# Side-chain substitutions in a minibinder for a WYL domain-containing protein

Target, a WYL domain-containing protein from Erysipelotrichales: MQDIRKLDTSADALRNSFDPYAYSKTKMYMYSGEPVAVFLRCHKMILNDVIDQFGQEIILQETKDSDYFIARIYSTETGIMYYAMQYALYCEILEPSELRERVRNNLRKALSVYEKDKA

Starting design, a helical minibinder of 79 residues: SEERREELIRSGWMAIKELVARGAVNRLLVQIIVALARHEARQRGESFEDSLFAVLSSMSEDELERLLEQAREALAESQ

Predicted structure:
């Protein structure tokens, strides 16, 4: 079995055909780069926001924790990084691990900005 | 099988519509399906009911069985 319908609107479909919606979506964040697949662990509080932001080709899965779901989304790396920073209390990048680590490092820097005058 | 999958789709469709009507969409898996259906309805200018059917039609038999189990449990809880 194949879920061709969900897969055809992937980054590969964007490169092989022109899709004005996908093109416009990428440009909306004012960041360059090809869309990549990203897996997010999200608190259910942001369910509607994640769907509204990334919903054209989102895949959602439940987890063992009834308060959290997994979202597979497509977006530019920079766009997803800013989204994860914005919702840092409710959203964790699981994969790609390189992007997860970049967000982790940015969060450390952000914390230090608030702590340097109080250490 | 395809016949069982079609039966699960229709059963889930009916159960979820009833949960929405009761205001009893409180299970995460059901919330996900309803949210996806509402988003699709807005994007395509379709009714919620048509979009819900389309969302369910994209799901595997195993996913539908889990969803129906959750929906039926929620229905029993909501009376």

The site combines a helical surface of the target, carrying Leu47, Ile51 and Asp52, with strand residues Leu60 and Phe69 and a loop bearing Glu62. Helix 2 of the binder lies across it, presenting Leu28, Leu29, Ile32, Ala35, Leu36 and His39. Binder Arg42 forms a salt bridge with target Asp52, and binder Arg66, on helix 4, forms another with target Glu62.

All structures and binding outcomes here are computed, not measured. Each trial makes substitutions in the reference, the best binder design so far, and is compared with it.

## Trial 1: p.Ile32Thr and p.His39Arg

Together, p.Ile32Thr and p.His39Arg score below the reference. Binder Ile32 rests against target Leu47 and Leu60, and binder His39 against target Ile51, whereas the variant cannot be placed reliably. Both substitutions bring more polar groups to a hydrophobic surface, so either could be responsible. Neither is kept.

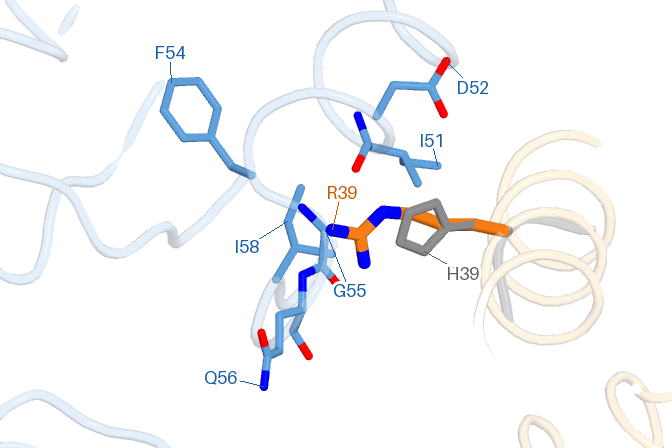
In this view of p.His39Arg, overlaid on the earlier pose, the old side chain is gray, the new one orange, and target residues including Ile51 and Asp52 blue. The close-ups each come from a single predicted structure, whose polar contacts are dashed; the text goes by what most predictions agree on, which may be fewer bonds.

## Trial 2: p.Ile33Val and p.Ser58Arg

The pair p.Ile33Val and p.Ser58Arg comes out ahead in the prediction and becomes the reference. Position 33, on helix 2, has no lasting target contact with either side chain. On helix 3, Ser58 grazes target Lys6, while Arg58 holds no contact. The binder shifts and its Gln70 gains a hydrogen bond to target Glu62, so the benefit may be indirect.

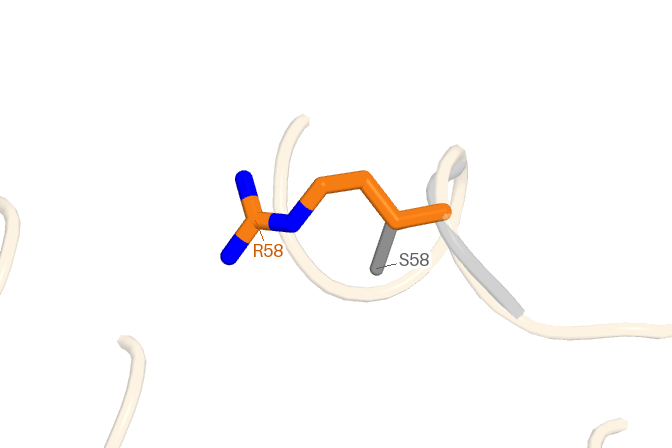
The p.Ser58Arg substitution, with the old binder laid onto the new pose and no target residue near enough to draw.

## Trial 3: p.Gln31Leu and p.Leu36Val

With p.Gln31Leu and p.Leu36Val, the design scores level with the reference, which stays. As the pose shifts, binder Leu31 settles against target Lys44 and Leu47, which the glutamine only brushes. Meanwhile, the shorter Val36 hardly reaches target Ile51 and Leu60, both well contacted by the leucine. A gain in packing may be cancelling a loss.

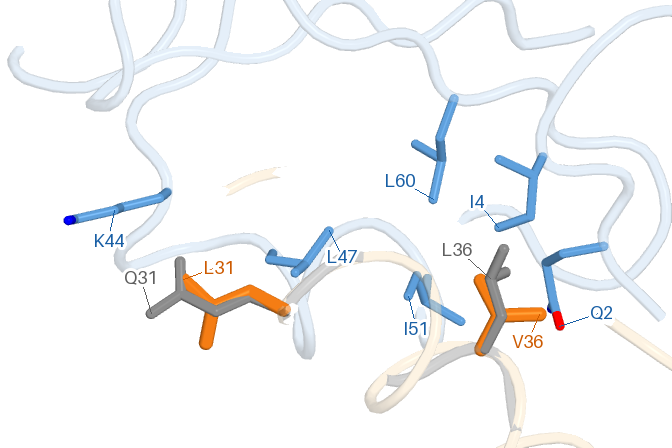
The p.Leu36Val and p.Gln31Leu substitutions near target Lys44, Leu47, Ile51 and Leu60, with the old binder laid onto the new pose.

## Trial 4: p.Leu28Ala and p.Leu36Ala

Combining p.Leu28Ala with p.Leu36Ala gives what is expected to be a much weaker binder, and both are dropped. In the reference, binder Leu28 lies against target Glu62 and Ser66, and binder Leu36 covers target Ile51 and Leu60. The variant has no dependable placement, plausibly because alanine removes so much nonpolar surface at both positions.

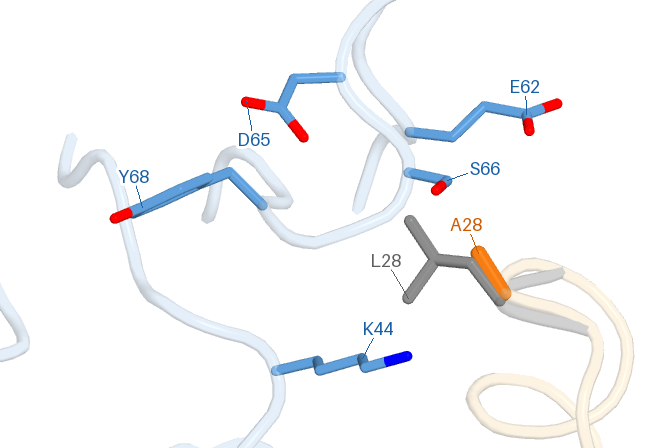
The p.Leu28Ala substitution overlaid on the earlier pose, near target Lys44, Glu62, Ser66 and Tyr68.

## Trial 5: p.Gln31Phe, p.His39Glu and p.Arg44Gln

The set p.Gln31Phe, p.His39Glu and p.Arg44Gln scores far below the reference and is discarded. Binder Gln31 only skims target Lys44 and Leu47, and binder Arg44 has no stable contact, but His39 now both touches target Ile51 and hydrogen-bonds to target Asp52. The variant's pose is uncertain. Glutamate could repel Asp52, or phenylalanine could crowd the interface; the trial does not separate them.

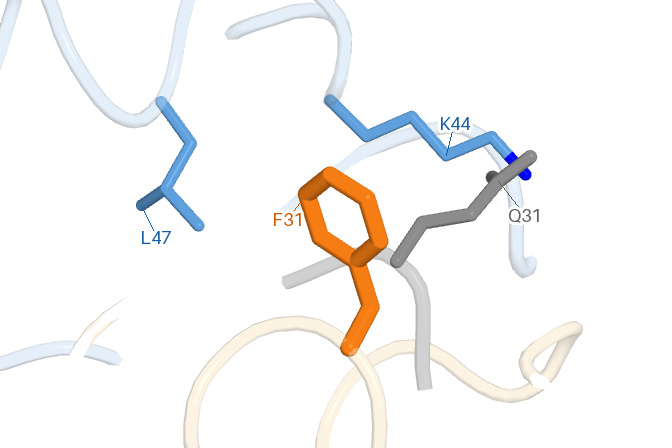
The p.Gln31Phe substitution beside target Lys44 and Leu47.

## Trial 6: p.Ala35Val and p.Gln70Tyr

In the prediction, p.Ala35Val with p.Gln70Tyr comes out behind, so the reference is unchanged. Binder Ala35 sits against target Leu47, and binder Gln70 hydrogen-bonds to target Glu62; no clear binding arrangement emerges once they are replaced. Valine may be too bulky for that close approach, or tyrosine may fail to reproduce the hydrogen bond.

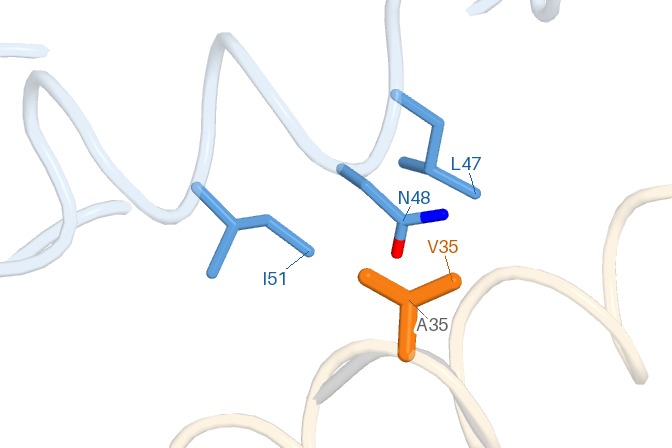
The p.Ala35Val substitution overlaid on the earlier pose, by target Leu47, Asn48 and Ile51.

## Trial 7: p.His39Arg

On its own, p.His39Arg scores far below the reference and is not retained. The histidine's contact with target Ile51 and hydrogen bond to target Asp52 give way to a complex that cannot be modelled with confidence. Arginine looks attractive beside an aspartate, but charge is evidently not enough, and a ring may fit this surface better. This substitution could also account for trial 1.

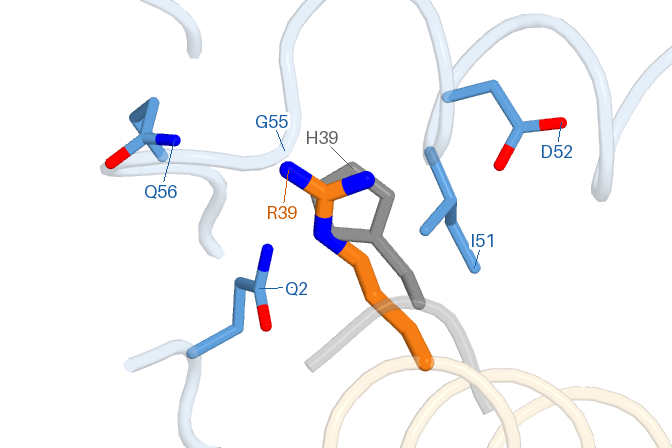
The p.His39Arg substitution with target Ile51, Asp52, Gly55 and Gln56.

## Trial 8: p.Leu28Val, p.Ile32Leu and p.Arg66Thr

A much weaker binder is expected from p.Leu28Val, p.Ile32Leu and p.Arg66Thr, and the reference stands. The original residues supply Leu28's contacts with target Glu62 and Ser66, Ile32's with target Leu47 and Leu60, and Arg66's salt bridge to target Glu62. The variant finds no trustworthy pose. With two hydrophobic side chains reshaped and a charge removed, no single cause can be assigned.

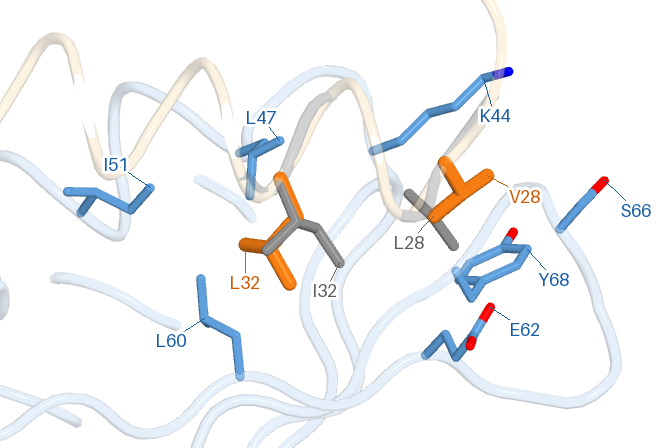
The p.Leu28Val and p.Ile32Leu substitutions overlaid on the earlier pose, near target Leu47, Leu60, Glu62 and Ser66.

## Trial 9: p.Arg66Glu

The charge reversal p.Arg66Glu comes out behind in the prediction and is set aside. Where binder Arg66 forms a salt bridge with target Glu62, the glutamate puts one negative charge close to another, and the pose shifts. Replacing attraction with repulsion is the likely cost.

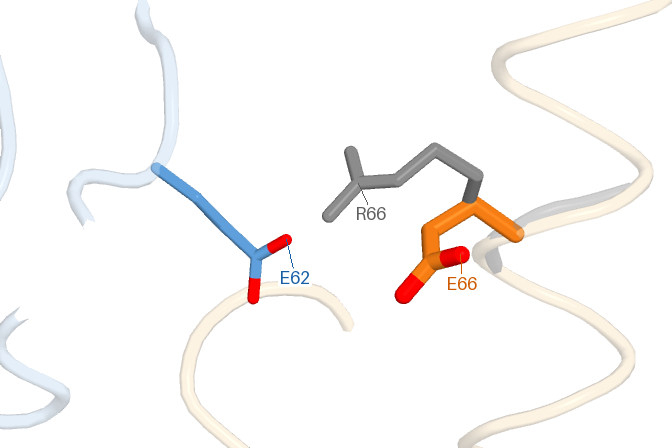
The p.Arg66Glu substitution beside target Glu62, with the old binder laid onto the new pose.

## Trial 10: p.Ile32Met

The single substitution p.Ile32Met scores above the reference and replaces it. Methionine keeps the isoleucine's contacts with target Leu47 and Leu60 and also reaches target Phe69. Its long, flexible, unbranched side chain probably fills this hydrophobic patch more completely. The binder shifts, its Leu28 trading target Ser66 for target Lys44 and its Gln70 losing the hydrogen bond to target Glu62.

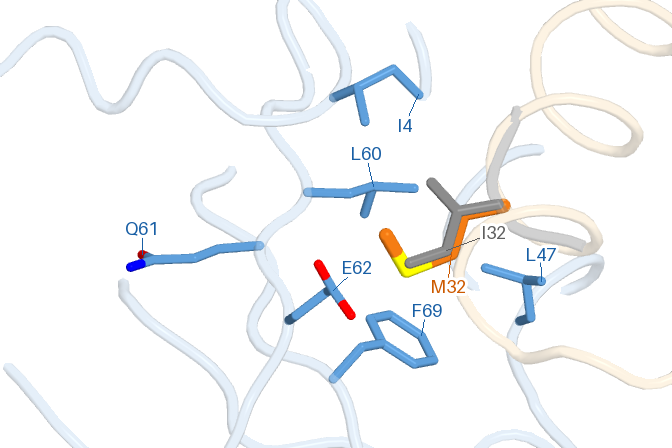
The p.Ile32Met substitution among target residues including Leu47, Leu60 and Phe69.

## Trial 11: p.Ile9Arg, p.Arg27Lys and p.Ser51Ala

Making p.Ile9Arg, p.Arg27Lys and p.Ser51Ala leaves the prediction essentially unchanged, and they are not carried forward. These binder positions lie on helix 1, a loop and helix 3, respectively. None engages the target consistently before or after, which fits the neutral outcome.

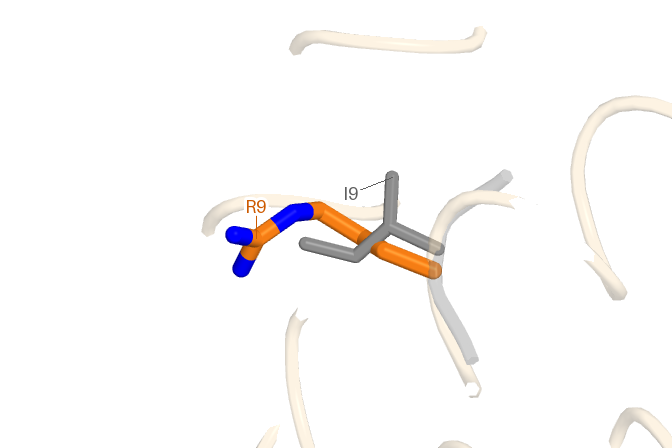
The p.Ile9Arg substitution, with no target residue close enough to show.

## Trial 12: p.Trp13His and p.Glu63Ala

The design carrying p.Trp13His and p.Glu63Ala is expected to be a stronger binder and becomes the reference. Position 13, on helix 1, makes no persistent target contact either way. On helix 4, Glu63 lightly touches target Ile4, Arg5 and Lys6, and the alanine gives this up. Binder His39 gains a contact with target Gly55, but the contacts do not really explain the improvement.

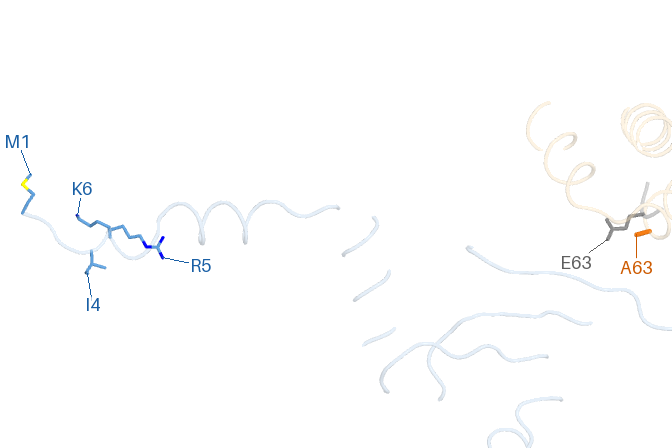
The p.Glu63Ala substitution near target Met1, Ile4, Arg5 and Lys6.

## Trial 13: p.Met32Asn

With p.Met32Asn, the design falls far behind in the prediction, so methionine stays. In this reference it nestles among target Leu47, Leu60, Gln61 and Phe69, while the asparagine variant has no well-defined pose. A short, polar amide would probably underfill this largely nonpolar patch and be poorly compensated for losing its water.

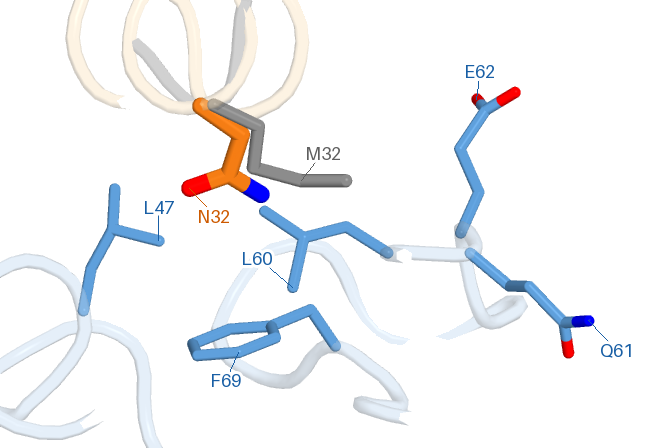
The p.Met32Asn substitution overlaid on the earlier pose, among target Leu47, Leu60, Gln61 and Phe69.

## Trial 14: p.His39Tyr

Introducing p.His39Tyr yields a design that scores above the reference and takes its place. The histidine lies against target Ile51 and Gly55; in a shifted pose, tyrosine keeps these and presses against target Asp52 too. A larger, uncharged ring seems to suit this surface, as glycine leaves room for a flat group. That reading also fits the poor predictions for designs with arginine or glutamate here.

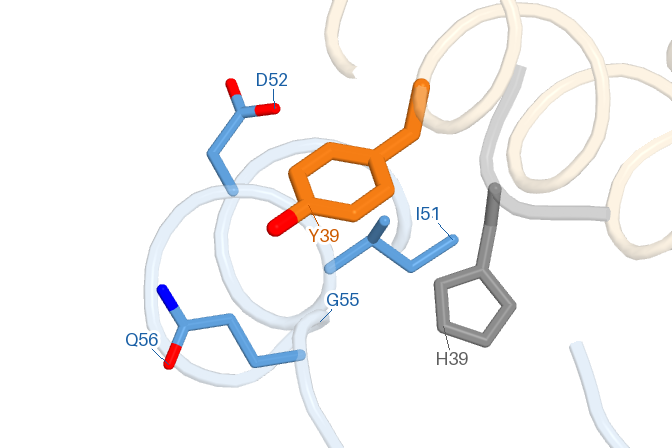
The p.His39Tyr substitution with target Ile51, Asp52, Gly55 and Gln56.

## Trial 15: p.Glu40Trp, p.Ser60Asn and p.Arg66Asn

Together, p.Glu40Trp, p.Ser60Asn and p.Arg66Asn come out ahead in the prediction, giving a new reference. Binder Trp40 leans on target Gln56, where the glutamate has no regular contact. Binder loop position 60 remains uninvolved. Asn66 replaces the arginine's packing and salt bridge with a hydrogen bond to target Glu62, and binder Gln70 regains its own bond to that residue. No substitution can be credited individually, but a positive charge at 66 appears dispensable in this combination.

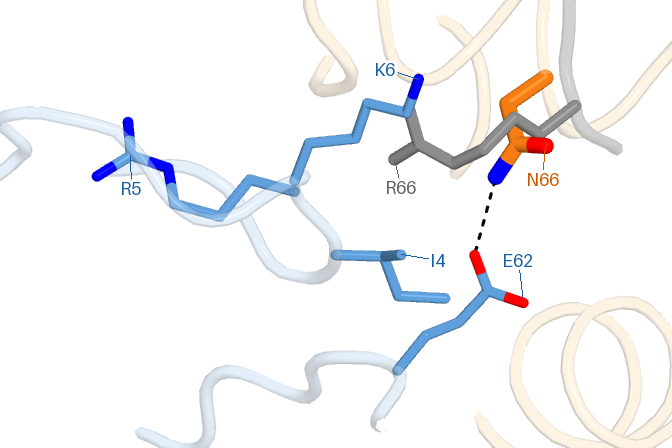
The p.Arg66Asn substitution with target Glu62, Ile4, Arg5 and Lys6.

## Trial 16: p.Met32Phe

The p.Met32Phe variant is expected to be a much weaker binder and is not adopted. Phenylalanine retains the methionine's contacts with target Leu47, Leu60 and Phe69 and adds target Gln61 and Glu62. However, the pose shifts and binder Leu28 loses target Lys44, Tyr68 and Phe69. The rigid ring probably displaces the helix, enlarging its own footprint at its neighbour's expense.

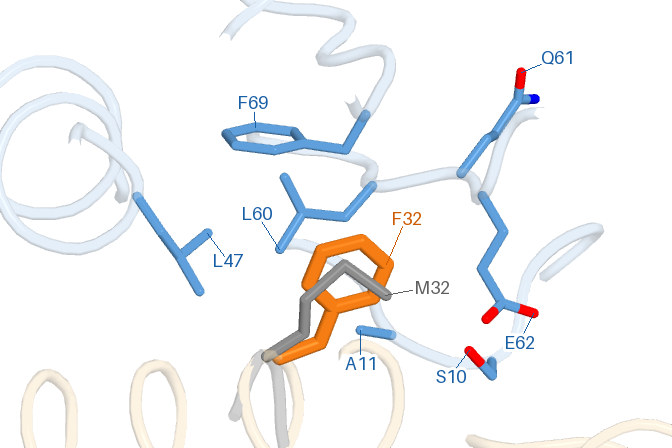
The p.Met32Phe substitution near target Leu47, Leu60, Gln61, Glu62 and Phe69, with the old binder laid onto the new pose.

## The resulting design

The best design overall comes from trial 15: SEERREELIRSGHMAIKELVARGAVNRLLVQMVVALARYWARQRGESFEDSLFAVLSRMNEDALENLLEQAREALAESQ

It carries p.Trp13His, p.Ile32Met, p.Ile33Val, p.His39Tyr, p.Glu40Trp, p.Ser58Arg, p.Ser60Asn, p.Glu63Ala and p.Arg66Asn. It scores far above the starting design, and its interface is predicted with confidence.

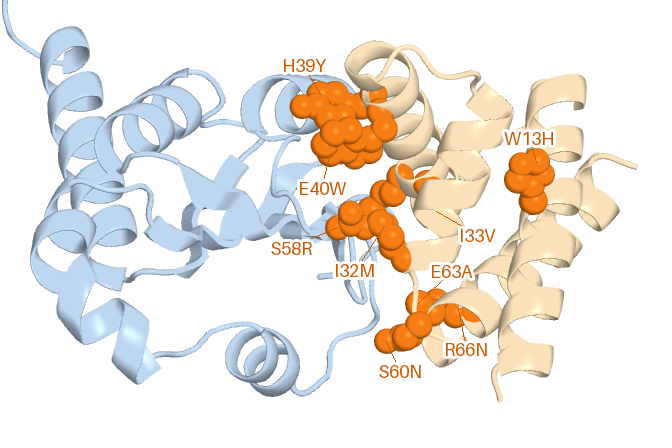
The whole final complex, with the target pale blue, the binder pale orange and side chains that differ from the start as orange spheres.

## What this target wants from a binder

The predictions favor a hydrophobic face on binder helix 2. At its centre, position 32 does best with flexible methionine against target Leu47, Leu60 and Phe69. Around it, binder Leu28 meets target Lys44, Tyr68 and Phe69, Leu29 meets target Glu62, the small Ala35 meets target Leu47, and Leu36 covers target Ile51 and Leu60. Support for these surrounding residues comes only from contacts and combined substitutions.

Further along, the predictions favor tyrosine at binder position 39. In the final model it lies over target Ile51, Asp52 and Gly55 and hydrogen-bonds to both the backbone and side chain of target Gln56. Binder Trp40 and Gln43 also engage that glutamine, by packing and hydrogen bonding respectively. The target's acidic residues are met by hydrogen-bond donors or positive charge: binder Arg42 at Asp52, and binder Asn66 and Gln70 at Glu62.

The clearest things to avoid in the binder are a short polar residue or a bulky ring at 32, arginine at 39, negative charge at 66, and trimming both Leu28 and Leu36 to alanine. Added contacts appear to help only when the rest of the helix stays seated.